The surface that the binder covers on this target, a DUF222 domain-containing protein from Mycobacteriaceae, is mostly helical and runs into a neighboring loop. It mixes a tryptophan and several aliphatic side chains with polar and charged ones.

The target sequence is: MGHDRLQAREAREQQRLENAYLELLKMAERVGQWAQMVYPVAQSGEPPATPLPSLELQADTAALVAAFGTDEVREMAEAWQSVVKQMITAAELVAWEEADPSGRRLSGISQRAIIHQLRPEEKRTRDALGAQVRSELAFGYRSTRVPTGVTRSYTIQPEQGPPTDEST

The starting binder, a nanobody, is: QVQLVESGGGLVQAGGSLRLSCAASGSISSIKFMGWYRQAPGKERELVAAIVYPFLETYYADSVKGRFTISRDNAKNTVYLQMNSLKPEDTAVYYCAAFADGEKYFYWGQGTQVTVSS

Predicted starting complex, target first:
């Protein structure tokens, strides 16, 4: 494989990752706006909440992250998405719970209370995901390695525990 | 407007099994919930099992958990209740229900009798 082909391949792979991460950040912002506004106790009489992005669009974004993201970003995205799915389910159940002629609940607390408990978890997981994504966009994924006998240019310090993992 | 049609009730011995079906038709695109309620004589109608959209999560009353299974045929908008290890306490009229969020409205079937003899 020639030098020019390797550089071109690496540039395409980096661009795919960057595109996946930008789509993820956009999705996270839109979902987060919905999550902060869905059934807000203090905001009675506001215009309808920002619509949740479609589940198809959310799945498309997840597929990009699965294909091109790092293990850390994939794990954090899964954690955030798990909270989002619980919020979506609770939101669908609020209207049912309030209309149920038996007055029964599916759990020991109301669906509005569940949403209230989940809202800070959605924000925490979304913020952690965003911080990881922005860090990887700013610093890249390359291990820090000084080329033998060429130049001393350090941008990242990988020296923790076993030394073999990140040397290229 | 949604129409719900139940079928599959009947008489069965304790320990036996039955499968209930509920077919939904009409303006079904707004349905957020499909499930089964039951009402024994002299008692209040109670939720037995439900499927909640969009992730099709299932919920069960404690009294039937492990014995009953709710499932859905996406192609037919039909919900099934598989009832295994039936007990005399399961004797009731079983009603299919659907909830449409945009209308804030429950749709009910006419009910199907399930009788479990000891």
């Amino acid at each position: 494989m020639g030098h020019d082909r390797l550089q071109a391949r690496e540039a395409r792979e980096q661009q795919r990752l960057e595109n996946a991460y930008l789509e993820l950040l956009k999705m996270a912002e839109r979902v987060g706006q919905w999550a902060q506004m869905v059934y807000p106790v203090a905001q009675s009489g506001e215009p309808p909440a920002t619509p949740l992005p479609s589940l198809e669009l959310q799945a498309d974004t997840a597929a990009l992250v699965a294909a091109f993201g790092t293990d850390e970003v994939r794990e954090m995205a899964e954690a955030w998405q798990s909270v989002v799915k619980q919020m979506i389910t609770a939101a669908e159940l609020v209207a049912w719970e309030e209309a149920d002629p038996s007055g029964r609940r599916l759990s020991g607390i109301s669906q509005r209370a569940i949403i209230h408990q989940l809202r800070p978890e959605e924000k925490r997981t979304r913020d952690a995901l965003g911080a990881q994504v922005r860090s990887e966009l700013a610093f890249g994924y390359r291990s820090t390695r000084v080329p033998t006998g060429v130049t001393r240019s350090y941008t990242i310090q990988p020296e923790q525990g076993p030394p073999t993992d990140e040397s290229t | 407007q949604v129409q719900l049609v139940e079928s599959g009730g009947g008489l069965v011995q304790a320990g036996g099994s039955l499968r209930l079906s509920c077919a939904a038709s009409g303006s079904i695109s707004s349905i957020k919930f499909m499930g089964w309620y039951r009402q024994a004589p002299g008692k209040e109608r109670e939720l037995v099992a439900a499927i909640v959209y969009p992730f099709l999560e299932t919920y069960y009353a404690d009294s039937v958990k492990g014995r009953f299974t709710i499932s859905r045929d996406n192609a037919k908008n039909t919900v099934y209740l598989q009832m295994n290890s039936l007990k005399p306490e399961d004797t009731a009229v079983y009603y299919c229900a659907a909830f449409a969020d945009g209308e804030k409205y429950f749709y009910w079937g006419q009910g199907t009798q399930v009788t479990v003899s000891s």

Every complex described here is a computed model, and every outcome is a prediction drawn from such models rather than a measurement. Residues are numbered sequentially along each chain, not by an antibody scheme. Each round mutates the baseline, meaning the best design so far.

Round 1 makes F99L in CDR3, the third binding loop, and scores far above the starting design. The starting nanobody cannot be placed reliably on the target, whereas the new Leu99 rests against target Ala95 and Ala99. A smaller aliphatic side chain plausibly fits better against these alanines than a rigid ring does. This design becomes the baseline.

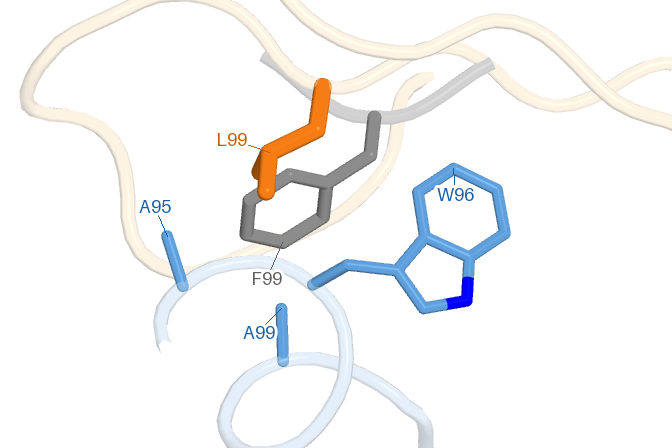
F99L is shown with the old side chain in gray, the new one in orange, and target Ala95, Trp96 and Ala99 in blue. In every panel, a dashed line is a polar contact in that particular model; a bond that most other predictions lack is treated as absent in the text.

Round 2, F33I+M34V+P54A in CDR1 and CDR2, is predicted to be advantageous. Binder Phe33 meets only target Trp96, while Ile33 also reaches Glu92 and Leu93. Val34 grazes that tryptophan, and Ala54 sits more lightly than proline on target Leu55 and Ile88. Elsewhere, binder Glu57 gains a hydrogen bond to target Thr89, and binder Leu99 reaches Trp96. Broader coverage of the helix may explain the gain, though no single mutation can take the credit. All three carry forward.

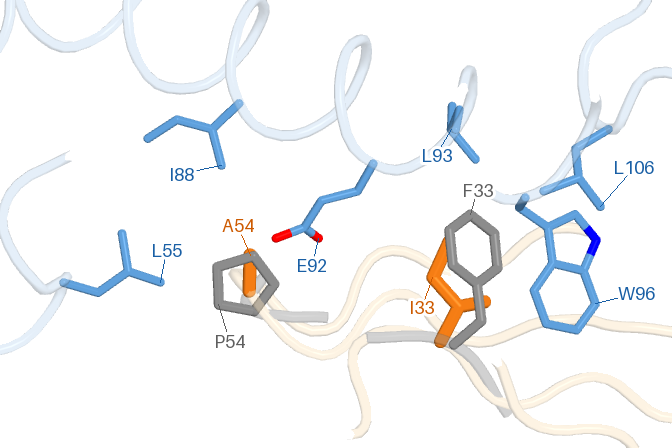
F33I and P54A appear with target Leu55, Ile88, Glu92, Leu93, Trp96 and Leu106.

In round 3, K32N+I33L+V34I+A54P scores below the baseline, which stays. Binder Asn32 adds a hydrogen bond to target Glu92, but Leu33 retains only target Trp96, and the bond from binder Glu57 to target Thr89 disappears. Leucine and isoleucine are the same size, so the position of the branch may matter, although the restored proline could also disturb CDR2.

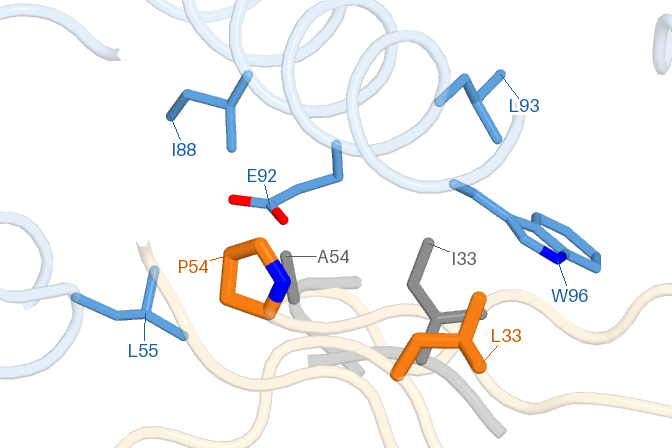
I33L and A54P are drawn beside target Leu55, Ile88, Glu92, Leu93 and Trp96.

Round 4 tries I33N+V34P+V52A, predicted to be severely damaging and not kept. In the baseline, binder Ile33 and Val52 both lie against target Glu92; the mutant has no dependable placement at all. A polar asparagine and a short alanine probably remove nonpolar packing, while proline may distort the backbone.

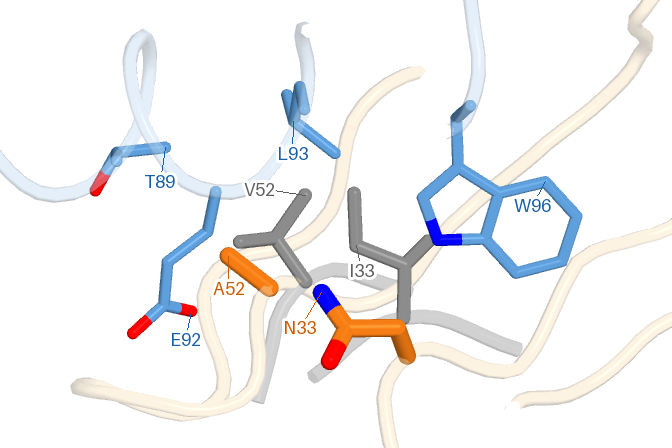
I33N and V52A are shown with target Thr89, Glu92, Leu93 and Trp96.

K32R, in round 5, is predicted to be tolerated, leaving the baseline unchanged. Either lysine or arginine at this CDR1 position lays a long, positively charged side chain against the target's acidic Glu92.

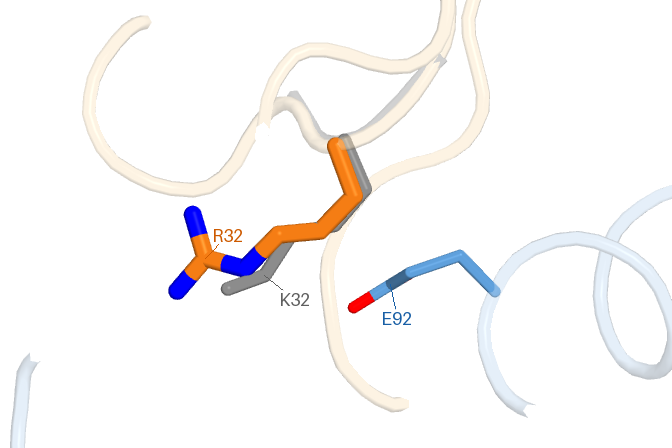
K32R appears next to target Glu92.

Round 6 changes CDR2 with V52I+F55G+E57R+Y59M and scores far below the baseline. Glycine gives up the contacts that binder Phe55 makes with target Leu55, Lys85 and Ile88. Arg57 still touches target Thr89 but without the hydrogen bond, Met59 loses target Leu93, and Ile52 trades target Glu92 for Leu93. Uncovering the hydrophobic patch beneath the phenylalanine is a likely contributor, but is not tested alone. The set is dropped.

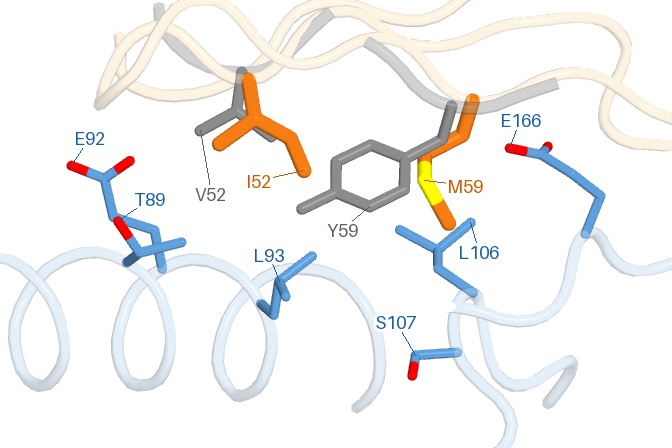
Y59M and V52I are drawn with target residues including Thr89, Glu92, Leu93 and Leu106.

With K104R in CDR3, round 7 scores about level with the baseline, which stands. Both side chains only brush target Ala99, so little changes at the interface.

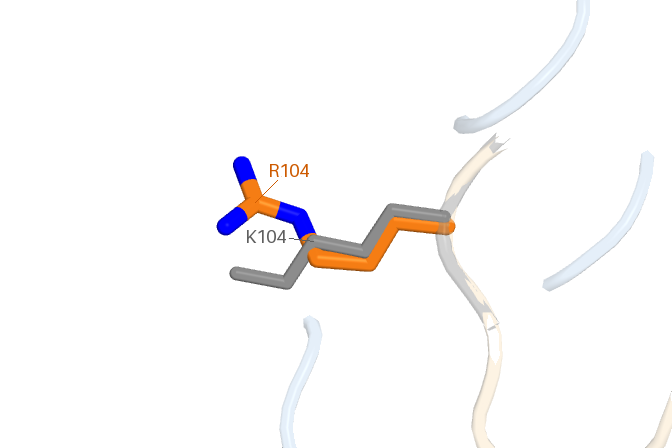
K104R is shown with no target residue near enough to draw.

Round 8 combines K32R+L56G+D101A+K104R and scores above the baseline. The arginines keep the lysines' contacts, and binder positions 56 in CDR2 and 101 in CDR3 make no consistent contact before or after. Since each arginine is neutral alone, the gain may come from L56G, D101A or the combination; the contacts do not explain it. All four mutations enter the baseline.

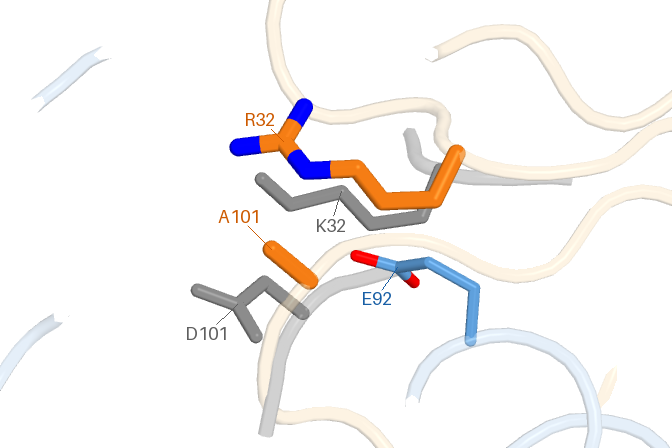
K32R and D101A appear with target Glu92.

For round 9, S30R+I33T+Y53N is predicted to be strongly damaging. Binder positions 30 and 53 stay clear of the target, while Thr33 keeps target Trp96 but lets go of Glu92 and Leu93. Threonine branches like isoleucine but is shorter and polar, making it the leading suspect among the three. None is kept.

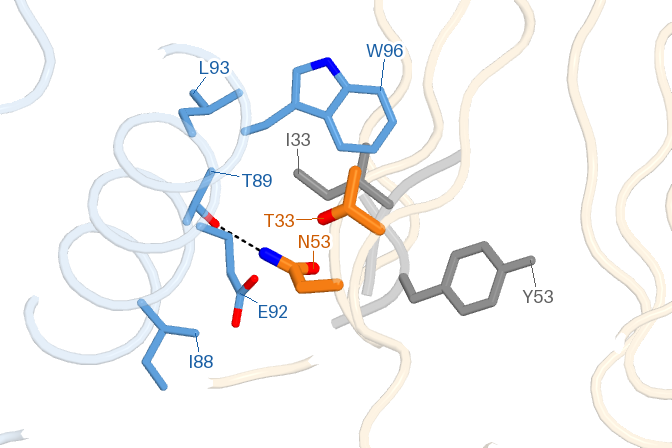
I33T and Y53N are shown alongside target Ile88, Thr89, Glu92, Leu93 and Trp96.

Round 10 makes E57D in CDR2, which is predicted to be tolerated. The shorter aspartate still touches and hydrogen-bonds to target Thr89, suggesting that either carboxylate can serve. The baseline retains Glu57.

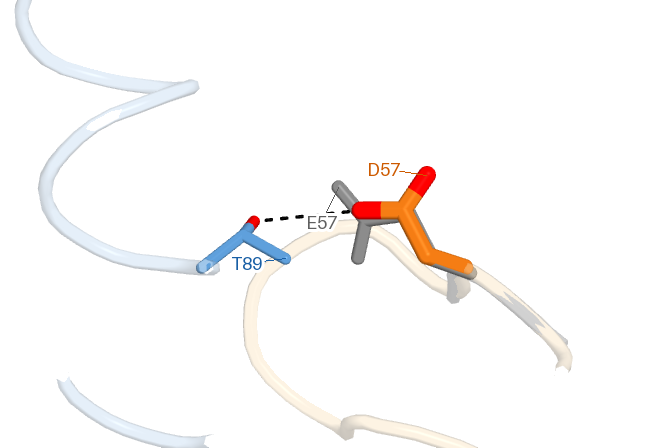
E57D is drawn beside target Thr89.

R32Y+A98D+Y105I, in round 11, scores far below the baseline and is discarded. Tyr32 still meets target Glu92, but the nanobody shifts: binder Val52 leaves Glu92, and binder positions 99 and 105 lose target Ala99. Binder Arg104 gains a hydrogen bond to target Tyr39 and a salt bridge to target Glu98, which evidently do not compensate. Placing the charged binder Asp98 near target Trp96 may contribute to the displacement.

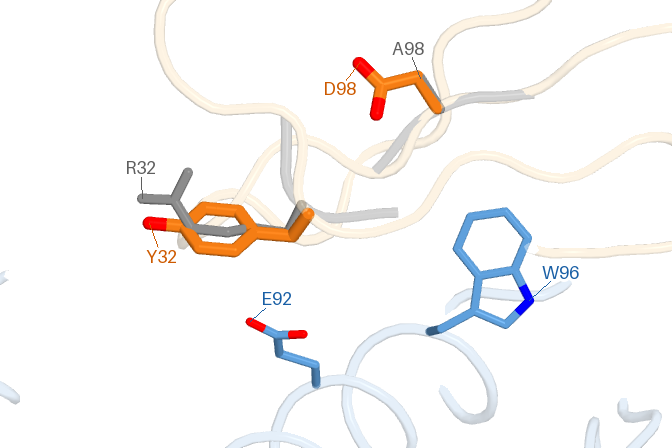
R32Y and A98D appear with target Glu92 and Trp96, the old binder overlaid on the new pose.

Round 12, V34L in CDR1, is predicted to be neutral. Valine and leucine both merely skim target Trp96, so the extra carbon appears to add little. Val34 stays.

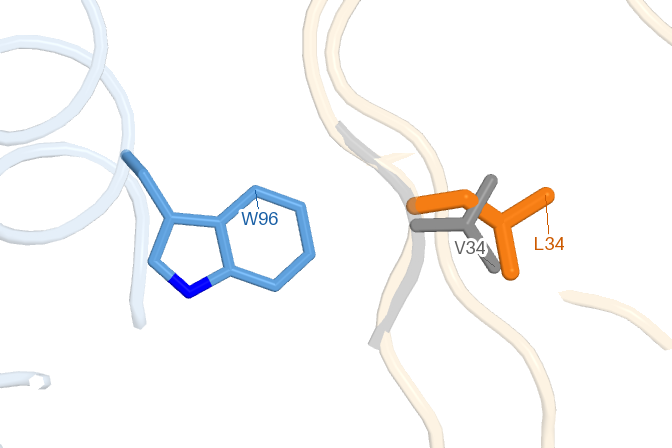
V34L is shown near target Trp96.

In round 13, F55Y+E57I+A97V+A98L is predicted to be damaging, and the baseline holds. Tyr55 preserves the phenylalanine's contacts, but the Ile57 side chain cannot hydrogen-bond to target Thr89. In CDR3, Val97 presses closer to target Trp96 while Leu98 loses touch with it, and binder Arg32 separates from target Glu92. The missing hydrogen bond or added bulk at the base of CDR3 could be responsible.

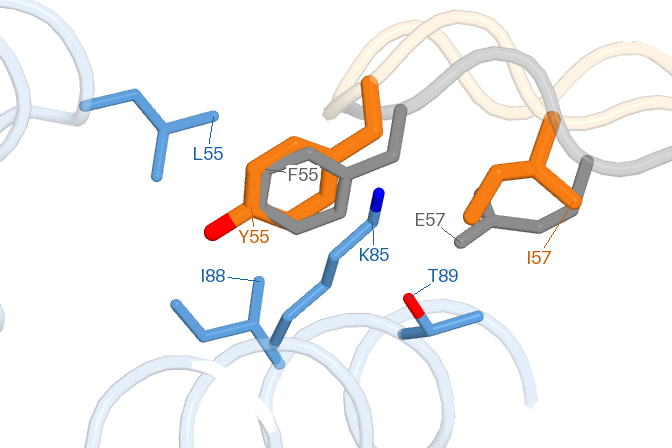
F55Y and E57I are drawn with target Leu55, Lys85, Ile88 and Thr89.

Round 14 introduces I33M+G35V+A54F+F106M, which scores far below the baseline. Binder Phe106 in CDR3 spans target Trp96, Ala99, Asp100 and Pro101, but Met106 keeps only Trp96, as does Met33. Val35 and Phe54 make fuller contact than their smaller predecessors, yet binder Tyr37, Ala50 and Leu99 lose target Trp96, Leu106 and Ala99, respectively. The added bulk may push neighbors out of place, and flexible methionine may substitute poorly for a broad ring. Nothing carries forward.

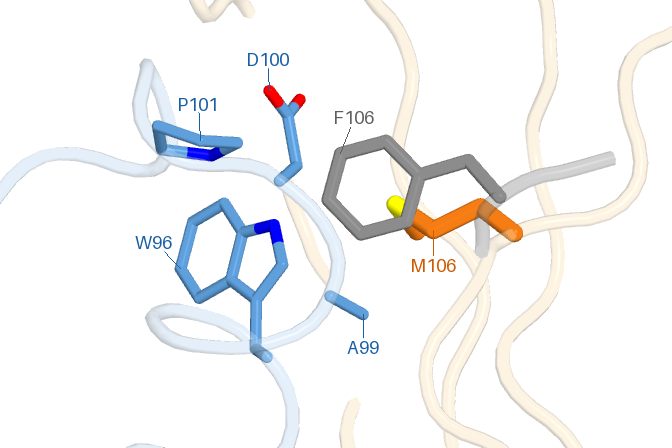
F106M appears with target Trp96, Ala99, Asp100 and Pro101.

Round 15 restores the original residue with L99F and scores below the baseline. Like leucine, the ring meets target Ala95, Trp96 and Ala99. Binder Arg104 gains contact with target Ala95 and a salt bridge to Glu98, while binder Val52 loses target Glu92. Accommodating the ring seems to cost packing elsewhere, and the preference for leucine agrees with round 1. Leu99 stays.

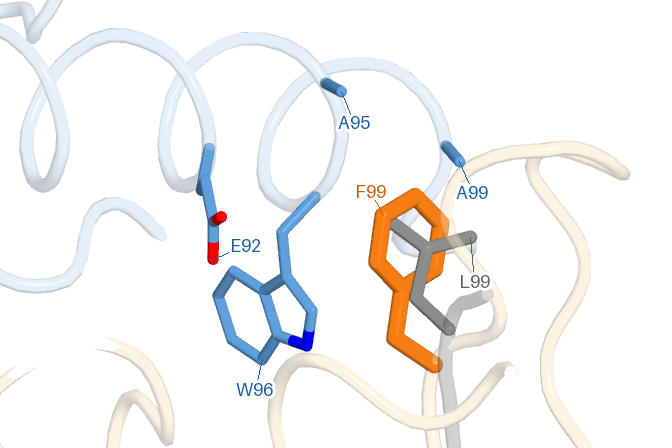
L99F is shown with target Glu92, Ala95, Trp96 and Ala99.

The best design overall comes from round 8 and carries K32R+F33I+M34V+P54A+L56G+F99L+D101A+K104R. It scores far above the start, with a confidently modeled interface.

Its sequence is: QVQLVESGGGLVQAGGSLRLSCAASGSISSIRIVGWYRQAPGKERELVAAIVYAFGETYYADSVKGRFTISRDNAKNTVYLQMNSLKPEDTAVYYCAALAAGERYFYWGQGTQVTVSS

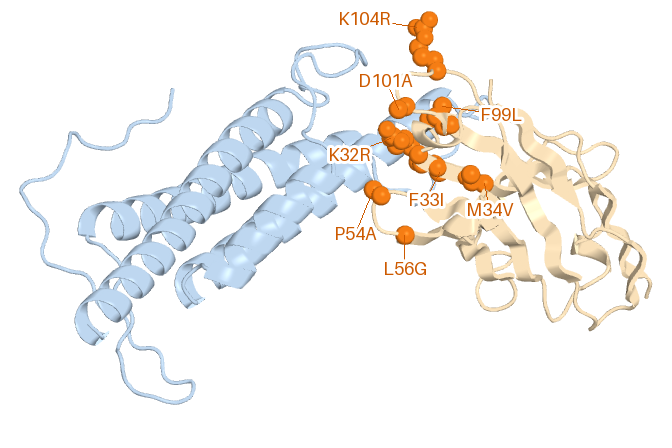
The whole final complex shows the target in pale blue and the binder in pale orange, with side chains that differ from the start as orange spheres.

Against this target, the predictions favor closely fitted nonpolar side chains around Trp96 and along its helix. On the binder, leucine over phenylalanine at 99 is the best-isolated preference. Combined mutations also point to isoleucine at 33, an aromatic ring at 55 over target Leu55 and Ile88, and phenylalanine at 106 where the helix meets the loop. Binder Leu47, Ala50, Val52 and Tyr59 together cover target Leu93 and Leu106.

The favored polar partners are lysine or arginine at binder 32 beside target Glu92, either acidic residue at binder 57 for target Thr89, and framework Tyr37 hydrogen-bonded to target Asp100. The predictions disfavor combinations that replace binder Ile33, remove the rings at 55 or 106, lose the Thr89 hydrogen bond or enlarge binder Ala98, and they do not reward a new salt bridge gained at the expense of packing along the helix.